How does a small helical protein hold on to a patch that is both greasy and charged? That is the problem posed by this site on the aliphatic sulfonates import ATP-binding protein SsuB 2, where loops set leucines and a tryptophan among arginines and an aspartate. Covering nonpolar surface is usually rewarding, but burying a charge without a partner is costly.

The target sequence is: MAPHPGKLKPATKAVHVRDLARRFATKTILDGVDLDIEEGEFVALLGRSGSGKSTFLRALAGLDHGVEGTGTLETPESLSVVFQDARLLPWRTVIQNVTLGLTGASGQEAGRKALAEVGLAGRETAWPNQLSGGEQQRVALARSLVREPALLLADEPFGALDALTRLKMHDLLRELCARHRPAVLLVTHDVDEAISLADRILVLDEGRLIEDLKIDLPTPRDHGDPRFAQFRIQLLSRLGVELPGRKAA

The starting binder, a 64-residue minibinder, is: MSDKEWEELFEKLDELIIEAYNNGFDNADELYALLKKFLKKYPDIPPKRRKILKEMMNFVKKYI

The two are predicted to dock like this:
């Protein structure tokens, strides 16, 4: 049984990982990962299918029972996970979904505030089946942040959304992170999403981190900035993709 | 069972669903089996609560 995350003490990093290894049967999935994430830092994790991205996120979330492994892994006691499927409970209203596990009048007020923050003020008594996919994901974000987590883990959170809706969700997530200041680990396959949102971008390949790139572009990030394109080319190359017309003559 | 006792039992089911959500529904088949056992244990469950329980079961089944 792989060790679950230990609790971080005050004045430490939001994520502390050393020599993290995970194996399923005889196959090594993570092979010696070292990573620190600072409080309030937004980190994106890219990687090809089978690279170990999901295994890493699950290890941080404490969701890897039955997986063999070693290494040091420390995360905050308060963390939240957002998945690509919003996972709203259909027998509960929007506000009831946001306030899962909260009690009393203060819990209700926190839930209303969180819904307002995601642009859903007035939708408290709606049911999940009355919401678009983007609206459902806004509810999931409100639910994940209502308890003020020190760490937010997001697993392809916008992968099921159309391109225009995804751009709106990027703006929302940026605003929410500025307000709540969680540390974030965003697992995604979308290189532009990572460049648009993250302070650092990591690339995982065959269970090992092969890139740890600081992104110092001004906000809001302009896809037309030559530096944006340079980051994109570098990251796609690490993911095994060459863009047409970028090779040296 | 009293209405209060039913409320307490369904609050525990809500807590189990919340816990399963936090665990990524990795144990959805076990949770489904538990809900099914609950339905058999209480054949006289009030109709409104039976409907909610079936909704819980249908929801969890999606993650199996």
């Amino acid at each position: 049984m792989a060790p679950h995350p230990g609790k971080l003490k005050p004045a430490t990093k939001a994520v502390h990982v050393r020599d993290l290894a995970r194996r399923f049967a005889t196959k090594t999935i993570l092979d010696g990962v070292d990573l620190d994430i600072e409080e309030g830092e937004f980190v994106a994790l890219l990687g090809r299918s089978g690279s170990g991205k999901s295994t890493f996120l699950r290890a941080l979330a404490g969701l890897d029972h039955g997986v063999e492994g070693t290494g040091t892994l420390e995360t905050p006691e308060s963390l939240s996970v957002v998945f690509q499927d919003a996972r709203l409970l259909p027998w509960r209203t929007v506000i009831q979904n946001v306030t899962l596990g909260l009690t009393g009048a203060s819990g209700q007020e926190a839930g209303r505030k969180a819904l307002a923050e995601v642009g859903l003020a007035g939708r408290e008594t709606a049911w999940p089946n009355q919401l678009s996919g983007g609206e459902q994901q806004r509810v999931a974000l409100a639910r994940s942040l209502v308890r003020e987590p020190a760490l937010l883990l997001a697993d392809e959170p916008f992968g099921a959304l159309d391109a225009l809706t995804r751009l709106k969700m990027h703006d929302l997530l940026r605003e929410l992170c500025a307000r709540h200041r969680p540390a974030v680990l965003l697992v995604t396959h979308d290189v532009d999403e990572a460049i648009s949102l993250a302070d650092r971008i990591l690339v995982l390949d065959e269970g090992r981190l092969i890139e740890d790139l600081k992104i110092d572009l001004p906000t809001p990030r302009d896809h037309g900035d030559p530096r944006f394109a340079q980051f994109r080319i570098q990251l796609l190359s690490r993911l095994g993709v060459e863009l047409p017309g970028r090779k040296a003559a | 069972m009293s209405d209060k006792e039913w409320e307490e039992l369904f609050e525990k089911l809500d807590e189990l669903i919340i816990e399963a959500y936090n665990n990524g529904f990795d144990n959805a088949d076990e949770l489904y089996a538990l809900l099914k056992k609950f339905l058999k244990k209480y054949p006289d469950i009030p109709p409104k609560r039976r409907k909610i329980l079936k909704e819980m079961m249908n929801f969890v089944k999606k993650y199996i």

All structures and effects on binding here come from prediction, with no laboratory test behind them. Each variant edits the baseline, the best binder so far.

Is D26E+I52V+Y63L favourable or unfavourable for binding? Neither; it is predicted to be neutral. The binder's loop residue Glu26 keeps the salt bridge to target Arg58 and reaches target Leu63, while Val52 still meets target Trp91. Replacing the binder's Tyr63 forfeits a hydrogen bond to target Asp85, and the binder shifts. Gains and losses may cancel.

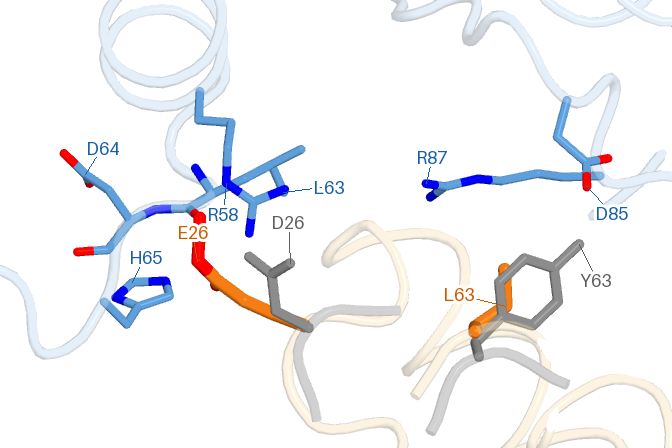
D26E and Y63L near target Arg58, Leu63, Asp85 and Arg87, with old side chains gray, new ones orange and target residues blue. Only one of the repeated predictions is pictured each time, with dashes for its possible hydrogen bonds; the discussion ignores those that don't recur across predictions.

Does N23R+F25Y retain, exceed or fall short of the baseline's binding? It retains it, in the model. Binder Arg23, on helix 1, only grazes target Leu63, and Tyr25, in the loop, loses phenylalanine's contact with target Arg87. Those contacts seem dispensable here.

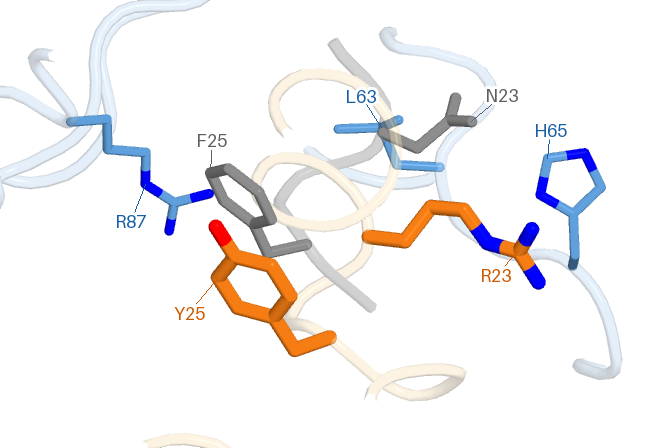
N23R and F25Y beside target Leu63, His65 and Arg87.

Relative to the baseline, is N23Y+F25Y+E55D a tighter or a looser binder? Neither; predicted affinity is about the same. Binder Tyr23 keeps contact with target Leu63, but Tyr25 and the shorter Asp55 hardly reach target Arg87 and Trp91, respectively. A new hydrogen bond from binder Asp26 to target His65 may compensate.

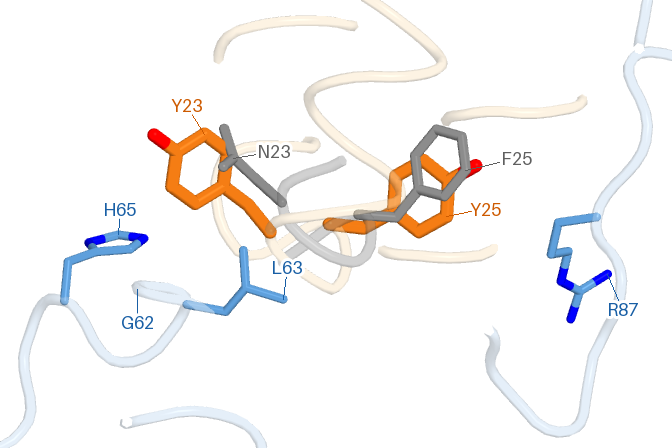
N23Y and F25Y with target Leu63, His65 and Arg87.

What about I18L+M56V+F59Y: good idea or bad? Neither, really; computed binding holds steady. Binder Leu18 trades target Leu100 for Arg143, and Val56 stays against target Trp91. On helix 3, Tyr59 loses phenylalanine's whole spread of contacts, from target Arg87 to Trp91. New helix 1 contacts, including a salt bridge from Glu7 to target Arg92, may offset that.

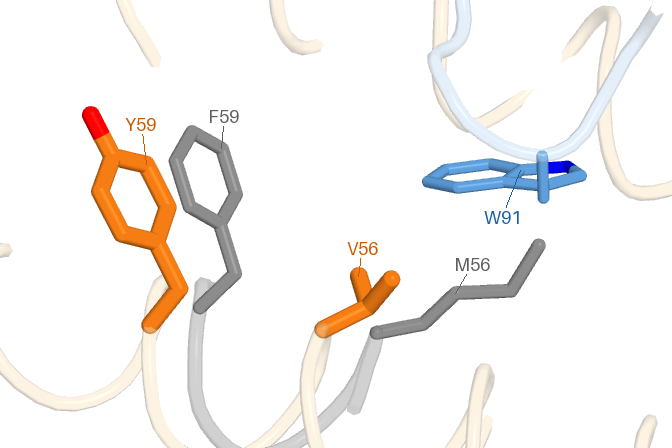
F59Y and M56V near target Trp91, with the old binder laid onto the new pose.

Is D14S+N23Q+I52T favourable or unfavourable? Favourable, by prediction, and it becomes the baseline. On helix 1, Ser14 gives up aspartate's salt bridge to target Arg92 and hydrogen-bonds to target Trp91, while binder Glu11 takes over the bridge. The longer Gln23 adds a hydrogen bond to target His65, and Thr52 stays against the tryptophan. Better-matched polar partners may explain the gain, though no edit is isolated.

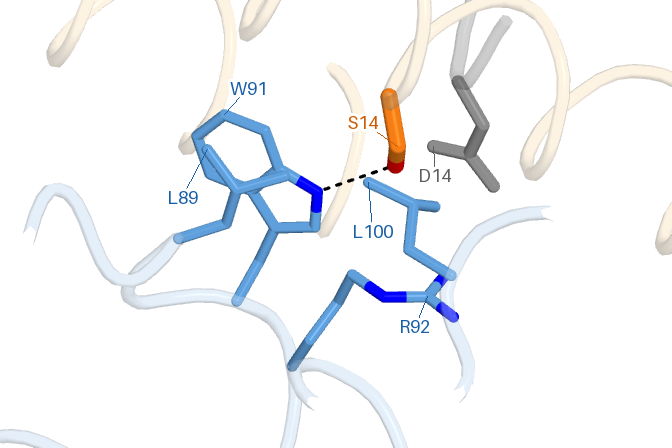
D14S among target Leu89, Trp91, Arg92 and Leu100.

Does N22W+Q23N+T52V retain, exceed or fall short of this new baseline? It falls far short in the prediction. Binder Asn22 lay against target Leu63 and Phe83 and hydrogen-bonded to Arg87; the bulky tryptophan makes only glancing contact. Binder Asn23 loses the bond to target His65, Val52 scarcely reaches target Trp91, and the binder moves.

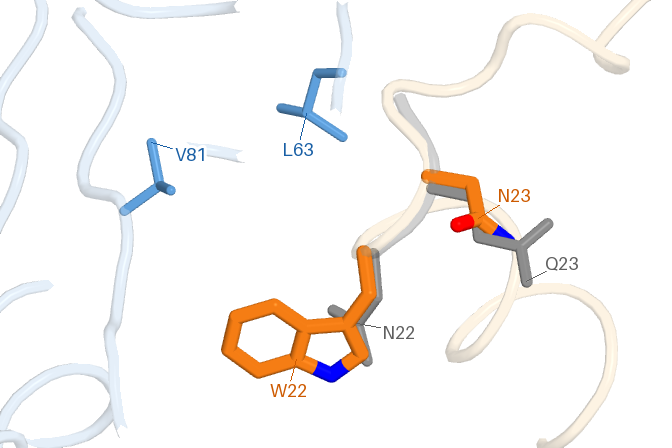
N22W and Q23N near target Leu63 and Val81, with the old binder laid onto the new pose.

Is E11L+E15Y+M56K tighter or looser than the baseline? Far looser, as modelled, with no reliable placement on the target. Leucine cannot reproduce binder Glu11's salt bridge to target Arg92 or its hydrogen bond to the Gly101 backbone. The other edits disturb Glu15's contact with target Leu100 and put a charge where Met56 met target Trp91. Any of these could contribute.

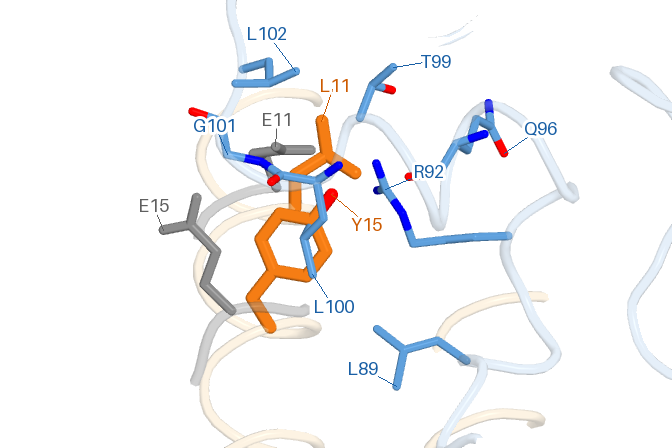
E11L and E15Y near target Arg92, Leu100 and Gly101, with the variant laid onto the earlier pose.

Is E55T+F59I a good idea or a bad one? A bad one; predicted binding drops. Both helix 3 positions keep their partners, target Trp91 and, for 59, Pro90, though binder Tyr21 loses its hydrogen bond to target Asp85. Smaller, branched side chains may cover these rings less well.

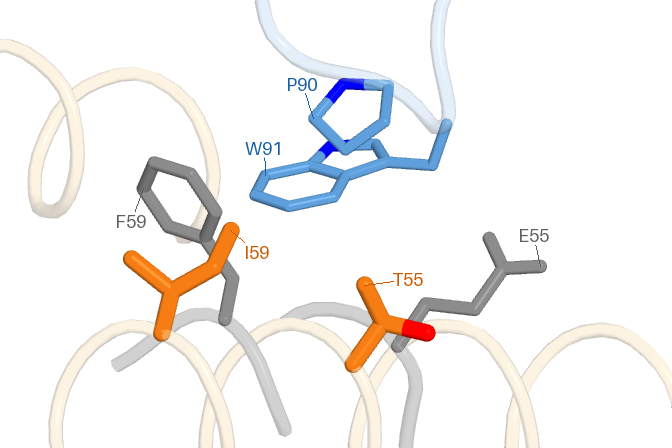
F59I and E55T against target Pro90 and Trp91.

Is E15Y+E55V+F59I favourable or unfavourable? Strongly unfavourable, the model suggests. Helix 3 again keeps its partners, but binder Tyr15 moves from target Leu100 to Gly101, and binder Glu11 loses its bond to that glycine's backbone. Tyr21's bond to target Asp85 also goes. The tyrosine at 15 may crowd its neighbour.

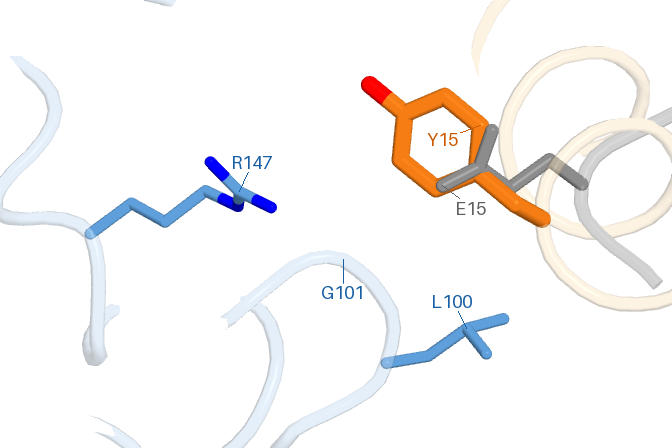
E15Y beside target Leu100, Gly101 and Arg147.

Does D26P+E55L retain, exceed or fall short of the baseline? It exceeds it in computed binding and is carried forward. Binder Leu55 meets target Trp91 as glutamate did, but plausibly suits the ring better, being nonpolar. Position 26 has no lasting target contact before or after, though proline might stiffen the loop.

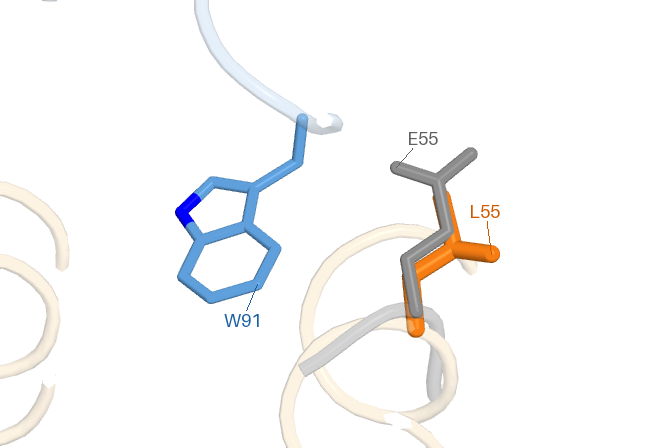
E55L next to target Trp91.

Is E11F+E15A+I18A a tighter or a looser binder? Much looser by prediction, and the model cannot place it with confidence. Binder Glu11 and Glu15 both hydrogen-bonded to the target's Gly101 backbone, Glu11 paired with Arg92, and Ile18 lay against target Arg87, Leu89 and Leu100. Removing both carboxylates and most of that nonpolar bulk probably leaves helix 1 little grip.

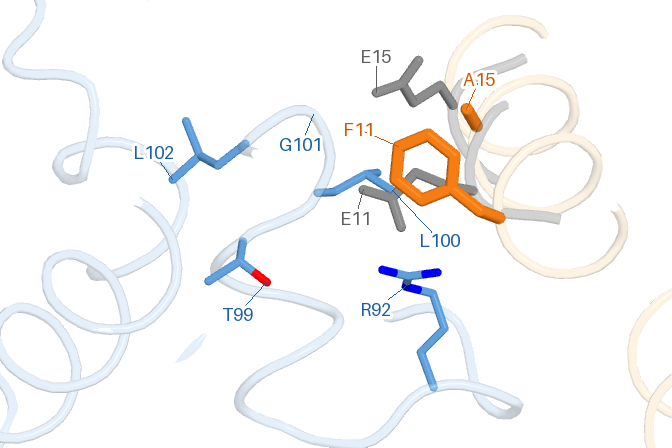
E11F and E15A near target Arg92, Leu100 and Gly101.

And Y21W+I45L, good idea or bad? Bad; expected binding falls sharply. Binder Trp21 reaches target Leu89, Leu100 and Arg143 but loses the hydrogen bonds to Asp85 and Arg87. The binder shifts, pulling Glu11 and Glu15 off target Leu100. Loop position 45 stays clear of the target, so the larger ring is the likelier cause.

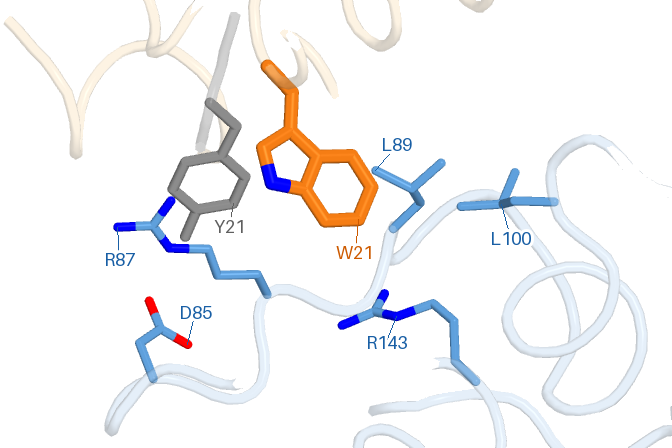
Y21W among target Asp85, Arg87, Leu89, Leu100 and Arg143.

Is E15I+N22K+F59L favourable or unfavourable? It is computed to be unfavourable. Binder Ile15 still meets target Leu100 but cannot hydrogen-bond to Gly101, and Leu59 keeps target Trp91 while losing Pro90. Binder Lys22 adds contact with target Leu63 and a backbone hydrogen bond to Arg87, apparently too little to compensate.

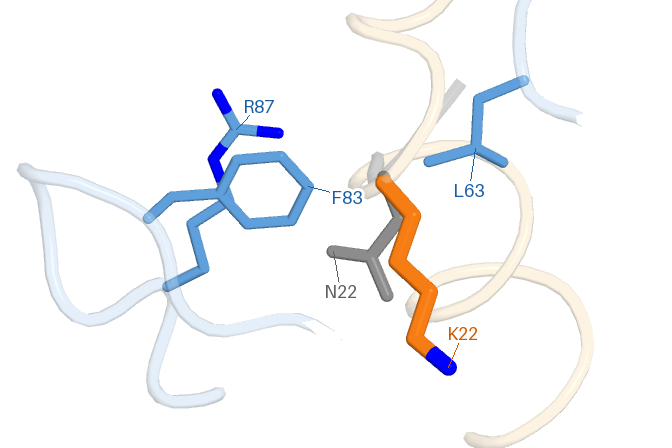
N22K with target Leu63, Phe83 and Arg87.

Does S14E+D29E retain, exceed or fall short of the baseline? It falls short, as modelled. Binder Glu14 keeps the hydrogen bond to target Trp91 and takes the Arg92 salt bridge from binder Glu11. The binder shifts, and positions 11, 14 and 15 leave target Leu100. Glu29, on helix 2, makes no lasting contact. The two helix 1 acids may be competing for one arginine.

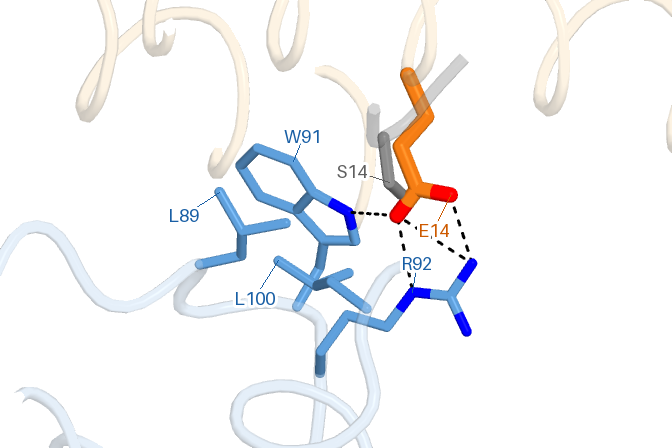
S14E near target Trp91, Arg92 and Leu100.

Is I17V+G24E+F59W tighter or looser? Far looser in the prediction. Binder Val17 stays on target Trp91, Glu24 bridges to target Arg58 and Arg87, and Trp59 spreads further, hydrogen-bonding to the target's Leu88 backbone. These gains do not explain the result. The binder does shift, losing Tyr21's bond to target Asp85, and replacing glycine may strain its loop.

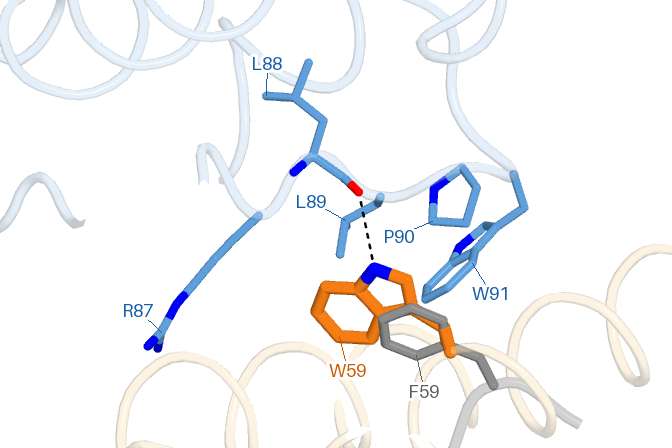
F59W along target Arg87, Leu88, Leu89, Pro90 and Trp91.

Is E11R+I17L+N22D a good idea or a bad one? Bad, with a large predicted drop. Binder Arg11 brings a like charge to target Arg92 and loses the salt bridge and the Gly101 bond, the likeliest cause. Binder Leu17 keeps target Trp91, and Asp22 exchanges contact with target Phe83 for a salt bridge to Arg87, while Ile18 slips off target Leu89.

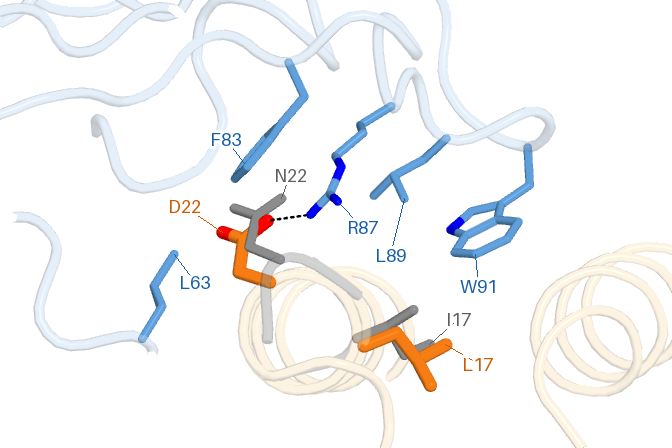
N22D and I17L near target Phe83, Arg87 and Trp91.

Is L16K+Y21M+N58G favourable or unfavourable? Favourable in the model, and it becomes the baseline. Binder Met21 abandons tyrosine's bonds to target Asp85 and Arg87 and lies against Leu89. As the binder shifts, Ser14 gains a hydrogen bond to target Arg92, and Gln23's backbone and Pro26 engage target His65. Flexible methionine may fit where rigid tryptophan could not, although Lys16 and Gly58, both without lasting target contacts, could act indirectly.

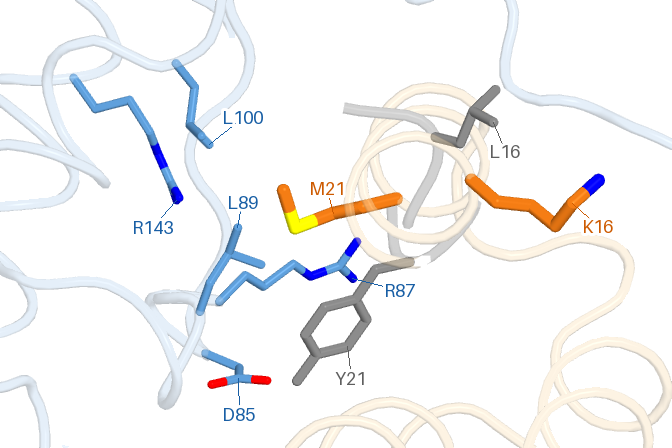
Y21M and L16K, with target Asp85, Arg87, Leu89 and Leu100.

Does S14A+I17L+I18A retain, exceed or fall short of the baseline? It falls well short in predicted binding. Without a hydroxyl, binder Ala14 loses the bonds to target Trp91 and Arg92. Ala18 keeps target Leu100 but not Leu89, and Leu17 stays on the tryptophan. Binder Lys62 also loses its salt bridge to target Asp85. Trimming helix 1 probably costs both polar and nonpolar fit.

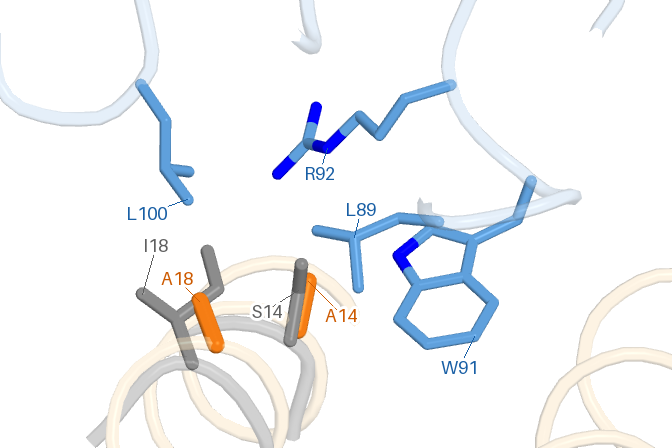
I18A and S14A near target Leu89, Trp91, Arg92 and Leu100.

The best design overall carries D14S+L16K+Y21M+N23Q+D26P+I52T+E55L+N58G and is predicted to bind far better than the start, with a confidently modelled interface.

Its sequence is: MSDKEWEELFEKLSEKIIEAMNQGFPNADELYALLKKFLKKYPDIPPKRRKTLKLMMGFVKKYI

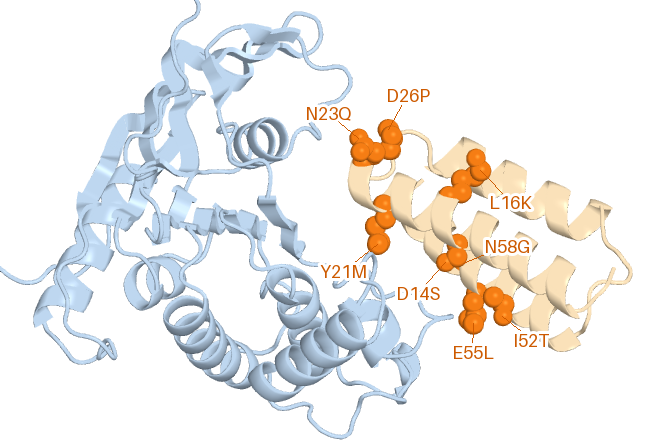
The whole final complex, with the target pale blue, the binder pale orange and side chains that differ from the start as orange spheres.

So what does this target want? The predictions favour a largely nonpolar cradle for its Trp91, built from binder Ile17, Thr52, Leu55, Met56 and Phe59, with the phenylalanine also covering target Arg87, Leu89 and Pro90. Binder Ile18 and Met21 supply aliphatic bulk against target Leu89, and Ile18 reaches Leu100 too.

Around that core, they favour an acid at binder position 11 for target Arg92 and a small hydroxyl at 14 for Trp91 and Arg92. Binder Gln23 and Pro26 meet target His65, while Lys62 and Tyr63 pair with target Asp85.

They disfavour losing the binder's glutamates at 11 and 15, shrinking 18 to alanine, and placing tryptophan at 21, 22 or 59, though these edits all came in combinations. Extra contacts alone do not promise better predicted binding.